How does a small protein hold on to a surface that is greasy in some places and polar or acidic in others? The target is a DUF4352 domain-containing protein from unclassified Frondihabitans, and the sequence below may be only one domain of it. Its binding site is built from strands with loops around them. The strands offer backbone groups that want hydrogen-bonding partners, along with oily side chains that want to be covered. Aspartates nearby make the charge of any neighbor matter.

Target sequence: MHVSDIQSVEGKGNGIGEISGPAIRFDVTVTNDGSTAVALDTAVVNVTSGAAKTPADELVSVRTGFPTSVAPGKSATAVYTFTLAKADRKDVGISFDYRAGTPVVAFTGNVPD

The binder is a minibinder of 63 residues, and it is the first incumbent, the design each variant must beat.

Starting binder: MNLIIEVEVPHDSNFPFYLEVVLPEDEEYEYWYAWDSEELDEGYIRLTVYFFKRKKGEEEEEN

This is the structural model for those sequences.
Amino acid sequence: MHVSDIQSVEGKGNGIGEISGPAIRFDVTVTNDGSTAVALDTAVVNVTSGAAKTPADELVSVRTGFPTSVAPGKSATAVYTFTLAKADRKDVGISFDYRAGTPVVAFTGNVPD
Amino acid sequence: MNLIIEVEVPHDSNFPFYLEVVLPEDEEYEYWYAWDSEELDEGYIRLTVYFFKRKKGEEEEEN
């Protein structure tokens, strides 16, 4: 029984080229309401900032990634953390693409701080 | 095949998110989508996209 908030946290990068600093963290959940398994091994989540769509860097070392597939009637959740300076939190785009030739989804909005 | 994509992300309530979707073009299937948003506690929003897929041709008269 946890109602704990998700907090803005100092991201700690452990991967090659990762830089610690202000970050955002969010969940992506995929639910398969179809009749066949959906592969998620090629899923890509990206974050961009601003009208120029400047890519933000992911802290891959702290990702809780998707399983390789999601069975019919089941859901899978991944947790992503991207570094994003507080000055860069306008026109933030979050995109999801799980396979070439399938829908690509992008949400755009402002995040706090 | 029906797929639901849900994102829970921090948001500024004065500047709500908007959605862009690129649907595939296919000779056998037609695709469309719906979406929804729900404010969560602590400054997060849940953004949900529902994808729908229907076989073209003889299924166009489905009730």

Nothing here comes from the bench: the structures are modelled, and each verdict is a prediction model's judgment of the interface.

In the starting model, binder strand 1 pairs with the target's D27 to T31 stretch, and binder strand 2 pairs with V104 to T108. Between them, binder side chains cover the target's F107, F96 and V28.

## Variant 1: E8L and V9W

Can two neighbors on binder strand 1 both become larger and oilier, through the mutations E8L and V9W?

Result: This is a far poorer predicted binder, and the incumbent stays. Before the change, E8 pairs through its backbone with the target's D27, while its acidic side chain sits near that same aspartate. V9 rests on the target's F26 and I94. Afterward the model finds no dependable docking, so the new contacts cannot be read. Tryptophan may simply be too bulky for valine's place, but the two mutations are not separated.

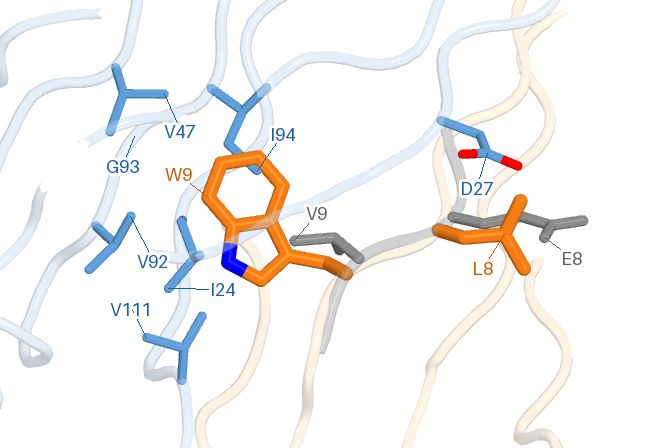
Close-up of V9W and E8L laid onto the earlier design's pose, with the old side chains gray, the new ones orange and target residues including D27, I94 and V111 blue. These views use one predicted model apiece and draw its polar contacts as dashes; the text follows the consensus of the predictions, so the two can differ.

## Variant 2: P10Y, F17Q and E42R

What happens when a proline becomes aromatic (P10Y), an aromatic becomes polar (F17Q) and an acid becomes a base (E42R)?

Result: Predicted binding is greatly reduced, so none of the three is kept. In the incumbent, P10 on strand 1 touches the target's V111 and P112, and F17, in a loop, covers F107, T108 and G109. E42, in another loop, lies near the target's D5, a like charge. The variant gives no trustworthy placement on the target. Polar glutamine probably covers F107 less well than phenylalanine, though any of the three could be to blame.

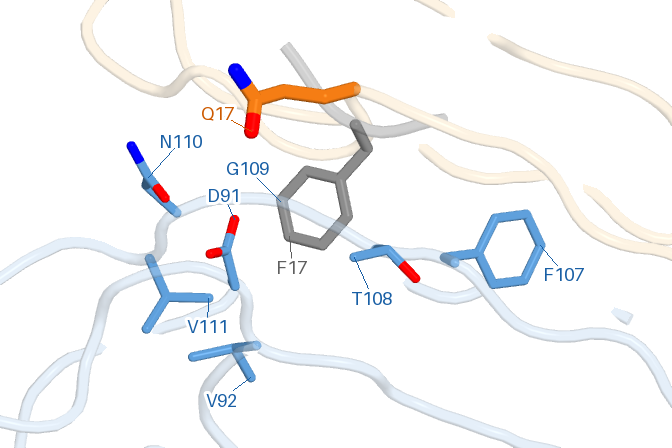
Close-up of F17Q with target residues including F107, T108, G109 and N110.

## Variant 3: E8M, P16Y and Y18M

Does the binder tolerate E8M on strand 1 together with P16Y in a loop and Y18M at the start of strand 2?

Result: The variant is a much poorer predicted binder than the incumbent, which remains in place. E8 had its backbone pairing with the target's D27. P16 only grazed T108 and G109, while Y18 paired with T108 through its backbone and lay against it. None of this can be traced in the variant, whose docking is unresolved. Losing proline's stiffness may disturb the loop, but the contacts alone do not identify a cause.

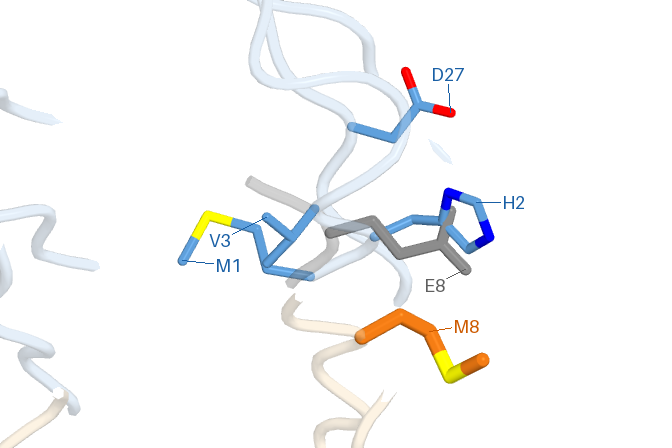
Close-up of E8M with the target's M1, H2, V3 and D27.

## Variant 4: D12S and F17L

Can the loop beside the target's N110 manage with a smaller polar residue, D12S, and an oily residue without a ring, F17L?

Result: Predicted binding is reduced, and the incumbent is unchanged. D12 had paired with the target's N110 through its backbone, and S12 holds nothing reliably. F17 had covered F107, T108 and G109, whereas L17 reaches only F107. Elsewhere, binder N2 loses its contact with D33, and V49 loses F107. Leucine's lack of an aromatic ring may account for the smaller coverage, although D12S could also contribute.

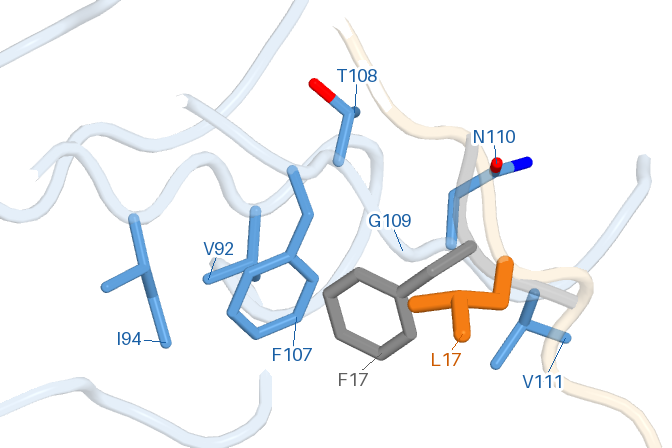
Close-up of F17L with target residues including F107, T108, G109 and N110.

## Variant 5: F51L

On binder strand 4, is an aromatic ring needed at position 51, or will F51L do?

Result: Predicted binding is about unchanged, so the incumbent keeps F51. Both side chains lie against the target's P103 and V105, which suggests that this spot mainly asks for an oily residue. Other contacts shift: binder L3 gains N32, V9 gains I6 and Y31 gains P103. In exchange, I4 loses its side-chain contact with T31, V7 loses V28 and E8 loses its backbone pairing with D27.

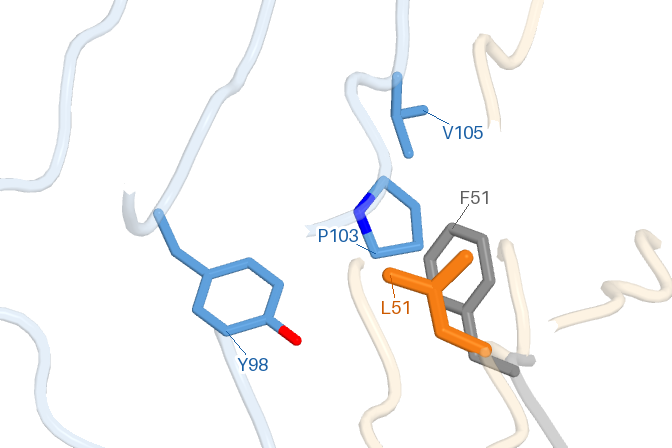
Close-up of F51L with the target's Y98, P103 and V105.

## Variant 6: P16T

How much does one loop proline matter when it is replaced on its own, as P16T?

Result: A large drop in predicted binding follows, and P16 stays. This proline merely brushed the target's T108 and G109, so lost contact is a weak explanation. The model no longer settles on a way to dock the variant. Proline is unusually rigid, and it may help the loop keep its shape, but that is an inference about the binder rather than something the interface shows.

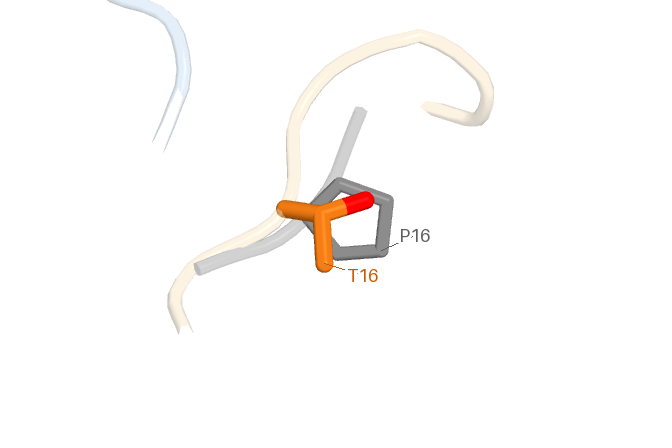
Close-up of P16T, with no target residue near enough to be drawn.

## Variant 7: Y31W

Y31 sits on binder strand 3. Does a larger aromatic there, Y31W, change anything?

Result: The variant and the incumbent are predicted to bind about equally well, so Y31 is retained. Tyrosine made no lasting contact with the target, while tryptophan lies against the target's P103, as its larger ring system might allow. At the other end of the interface, binder M1 lets go of V38, which may offset the gain.

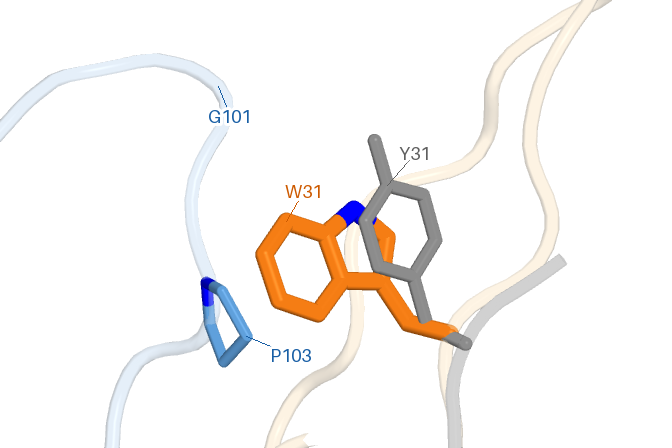
Close-up of Y31W with the target's G101 and P103.

## Variant 8: E6V and F51Y

What if strand 1 loses a charge through E6V while position 51 keeps its ring but gains a hydroxyl through F51Y?

Result: This pair makes a poorer predicted binder, and neither mutation is carried forward. Position 6 pairs with the target's T29 through its backbone both before and after. Y51 still touches P103 but gives up V105, which binder V49 now covers instead. Tyrosine's polar hydroxyl may suit this oily spot less well, though the effect of E6V is not isolated.

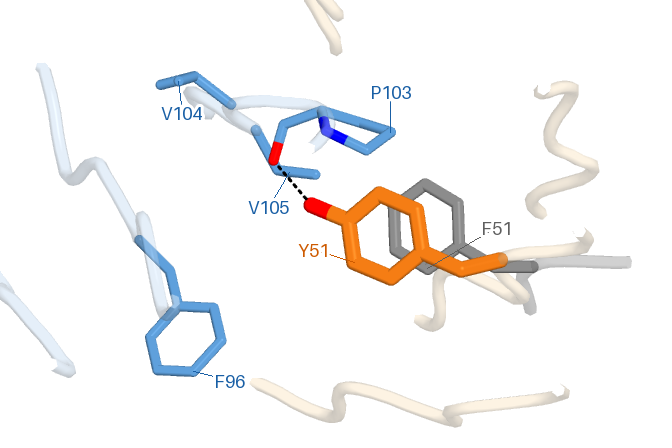
Close-up of F51Y with the target's F96, P103, V104 and V105.

## Variant 9: E20R and Y44E

Can strand 2 take a reversed charge, E20R, while strand 4 swaps an aromatic for an acid, Y44E?

Result: Predicted binding is reduced, and the incumbent holds. The backbone pairing between binder position 20 and the target's A106 survives. Y44, however, had rested on I6, and its side chain had hydrogen-bonded to the backbone of R25. E44 keeps neither contact, and binder L23 also loses P103. The missing tyrosine contacts are a likely cost, with E20R as a possible second one.

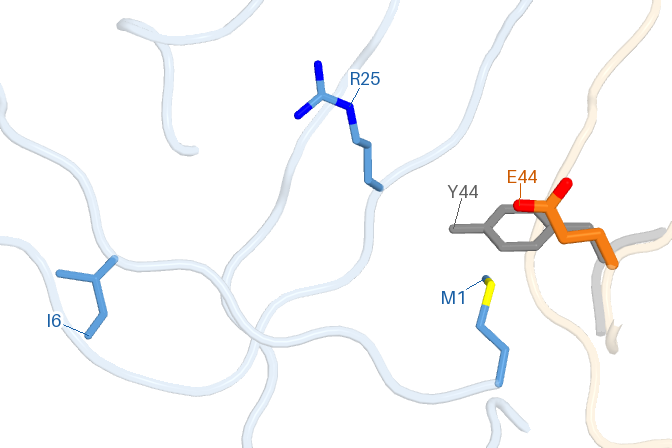
Close-up of Y44E with the target's M1, I6 and R25.

## Variant 10: V9A and L23W

Does it help to shrink V9 on strand 1 to alanine, V9A, while enlarging a loop residue with L23W?

Result: The outcome is a far poorer predicted binder, so both original residues remain. V9 had covered the target's F26 and I94, and L23 had lain against P103. No reliable docking is left from which to read replacements. Alanine offers less oily surface than valine, which may matter here, but L23W is an equally open suspect.

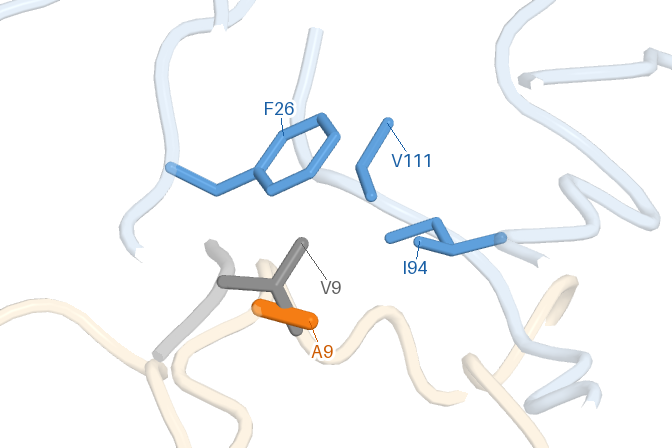
Close-up of V9A laid onto the earlier design's pose, with the target's F26, I94 and V111.

## Variant 11: L19V, Y31W and F51L

What do three mutations between nonpolar or aromatic residues do together: L19V on strand 2, Y31W on strand 3 and F51L on strand 4?

Result: Predicted binding is improved, and the variant becomes the new incumbent with all three mutations. V19 still covers the target's F107, as L19 did. W31 now reaches T102 and P103, and L51 keeps P103 and V105. Binder L3 also gains N32, while F17 gains N110 and V111. The losses are I4's side-chain contact with T31 and E8's backbone pairing with D27, along with the nearby like charge. Y31W and F51L each made little difference alone, and L19V was not tested alone, so the credit belongs to the set.

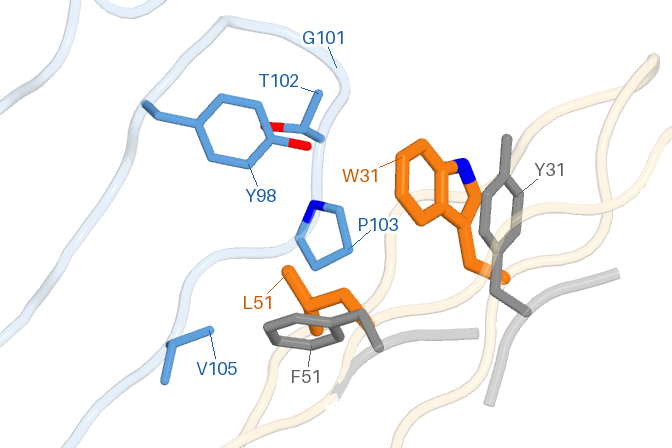
Close-up of F51L and Y31W with the target's Y98, G101, T102, P103 and V105.

## Variant 12: E8H, V21L and P24F

Can the new incumbent accept a histidine on strand 1 (E8H), a longer oily residue on strand 2 (V21L) and a ring in the next loop (P24F)?

Result: It is a poorer predicted binder, and the incumbent stands. E8 had been touching the target's V3 and S4 and pairing with I6 through its backbone. H8 moves to D27, gaining hydrogen bonds and close contact there. L21 adds P103 to V105, but F24 loses P103 while keeping G101 and T102. Binder L51 loses both P103 and V105, and this lost oily contact may outweigh the gains.

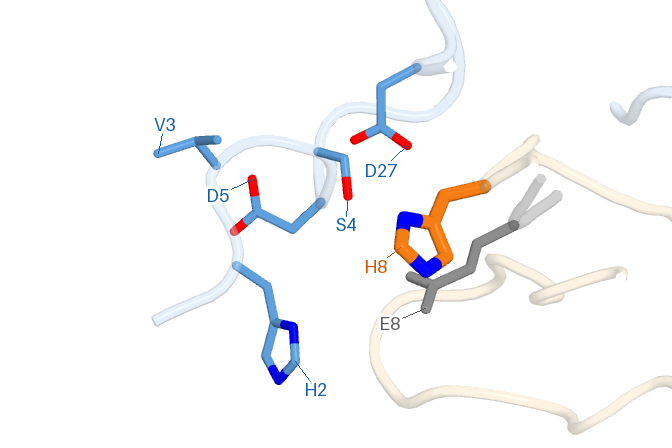
Close-up of E8H with the target's H2, V3, S4, D5 and D27.

## Variant 13: E8D, V21N and Y44K

How does the interface respond to a shorter acid (E8D), a polar residue on strand 2 (V21N) and a base on strand 4 (Y44K)?

Result: Predicted binding falls, so the three mutations are dropped. D8 makes only slight contact with the target, where E8 had touched V3 and S4. V21 had covered V105, and N21 just skims that area. Y44 had hydrogen-bonded to D5, while K44 lies against I6 instead. Polar asparagine is probably a poor match for V105, but the three effects cannot be separated.

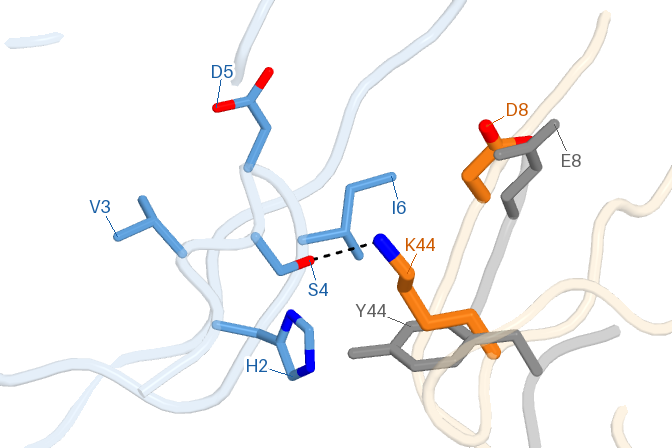
Close-up of E8D and Y44K with the target's H2, V3, S4, D5 and I6.

## Variant 14: I4L and V22I

Do small changes of oily shape matter at two backbone-pairing positions, I4L on strand 1 and V22I on strand 2?

Result: Predicted binding is about unchanged, and the incumbent keeps I4 and V22. Position 4 still pairs with the target's T31, and position 22 with V104. Both links run through the backbone, which may be why similar side chains are interchangeable. Nearby, E8 gains a hydrogen bond to S4 but comes close to the like-charged D5, and F17 loses V111.

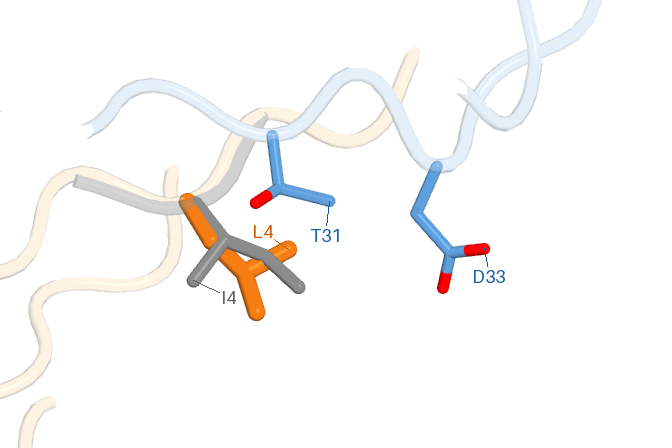
Close-up of I4L with the target's T31 and D33.

## Variant 15: L3Q, W31Y and Y44H

What follows from making strand 1 more polar with L3Q, returning position 31 to tyrosine with W31Y and placing a histidine on strand 4 with Y44H?

Result: Predicted binding drops sharply, and the incumbent is kept. L3 had covered the target's V30, N32, V38 and Y98. W31 had touched T102 and P103, and Y44 had hydrogen-bonded to D5. The variant has no well-defined docking to compare. Polar glutamine is likely a weak substitute for leucine among those neighbors, although all three mutations remain candidates.

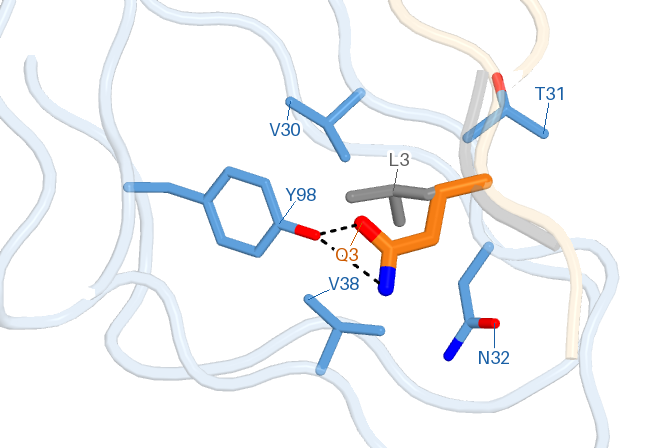
Close-up of L3Q with target residues including V30, N32, V38 and Y98.

## Variant 16: M1S and I5V

Can the binder's first residue turn small and polar, M1S, while strand 1 is trimmed slightly by I5V?

Result: This is a better predicted binder, and it becomes the incumbent with both mutations added. M1 had only skimmed the target's V38 and Y98, whereas S1 hydrogen-bonds to D33. V5 covers F96 and F107 just as I5 did. A polar serine suits an aspartate, so the new bond may help, but I5V is not ruled out as a contributor.

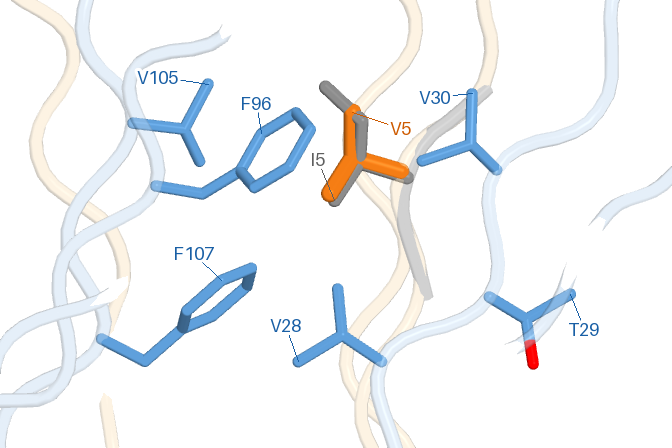
Close-up of I5V with target residues including V28, F96, V105 and F107.

## Variant 17: F17W

Position 17 lies in the loop before strand 2. What does the larger aromatic of F17W do there?

Result: Predicted binding is improved, and W17 joins the incumbent. F17 had covered the target's F107, T108, G109 and N110. W17 keeps all four and adds I6, I94 and V111, and its side chain hydrogen-bonds to the backbone of N110. Binder E8 also gains contact with D5, while Y44 loses a hydrogen bond to the backbone of I6. The larger ring system plausibly explains the wider coverage, and here the mutation stands alone, so the gain is its own.

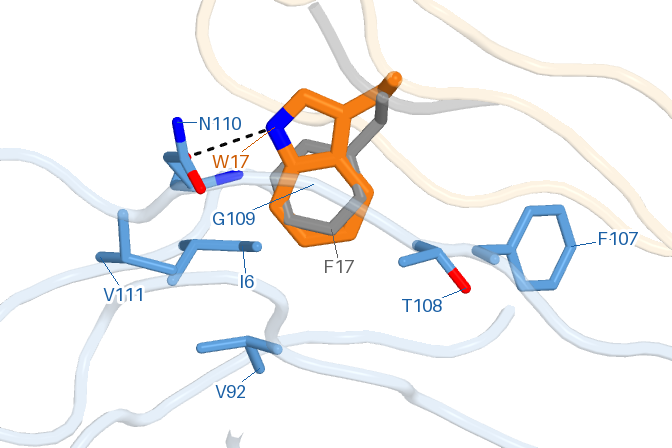
Close-up of F17W with target residues including I6, F107, G109, N110 and V111.

## Variant 18: I4L and P24S

Does I4L work in this newer background when a loop proline also becomes a small polar residue, P24S?

Result: The pair is a poorer predicted binder, and the incumbent remains. L4 preserves the backbone pairing with the target's T31 and the contact with D33. P24 had lain against G101, T102 and P103, while S24 offers a side-chain hydrogen bond to the backbone of G101 instead. E8 loses D5, P10 loses I6, and binder K53 comes near the like-charged R99. Because I4L was harmless alongside V22I, the lost proline surface is the likelier cost, though this is not proven.

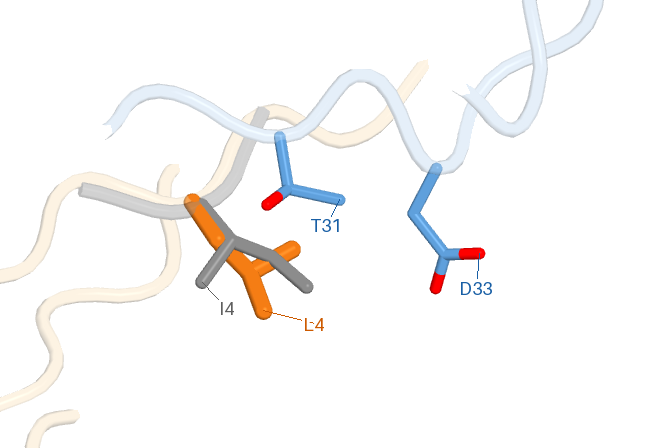
Close-up of I4L with the target's T31 and D33.

## The best design

The last incumbent is the best design overall. It carries M1S, I5V, F17W, L19V, Y31W and F51L, and it is a far better predicted binder than the start.

Final binder: SNLIVEVEVPHDSNFPWYVEVVLPEDEEYEWWYAWDSEELDEGYIRLTVYLFKRKKGEEEEEN

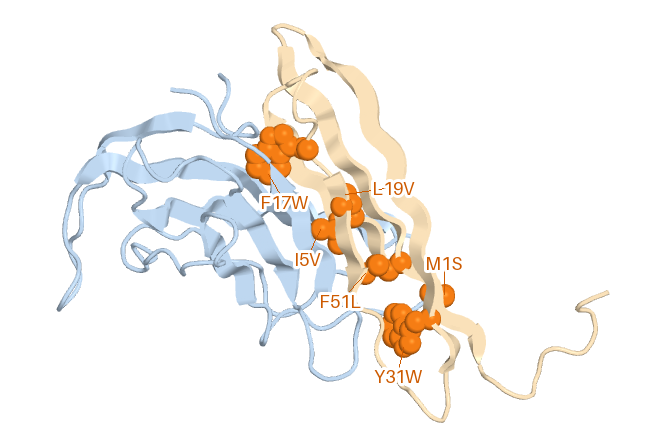
The whole final complex, with the target pale blue, the binder pale orange and the side chains that differ from the start shown as orange spheres.

## What this target wants from a binder

The predictions favor two binder strands that pair with the target through their backbones: positions 4 and 6 with T31 and T29, and positions 18, 20 and 22 with T108, A106 and V104. Between them, oily side chains at binder positions 5, 7, 19, 47 and 49 cover F107, with help from neighbors such as F96 and V28. Modest trims at 5 and 19 appear in improved variants.

Position 17 gives the clearest lesson. It wants a large aromatic: tryptophan improves on phenylalanine by itself, while leucine and glutamine appear only in poorer variants. Near P103, tryptophan at 31 and leucine at 51 work well as part of a set, and tyrosine at 51 does not look helpful.

The predictions also favor keeping P16, whose replacement by threonine is very costly even alone. More tentatively, they favor leucine at 3, valine at 9 and 21, proline at 24 and tyrosine at 44, since every replacement tried at these positions came in a losing combination. The same is true of glutamate at 8, even though it sits near acidic residues. A polar residue at position 1 may pay off beside D33. What to avoid, on this evidence, is polar side chains over the oily patches and changes to the loop proline at 16.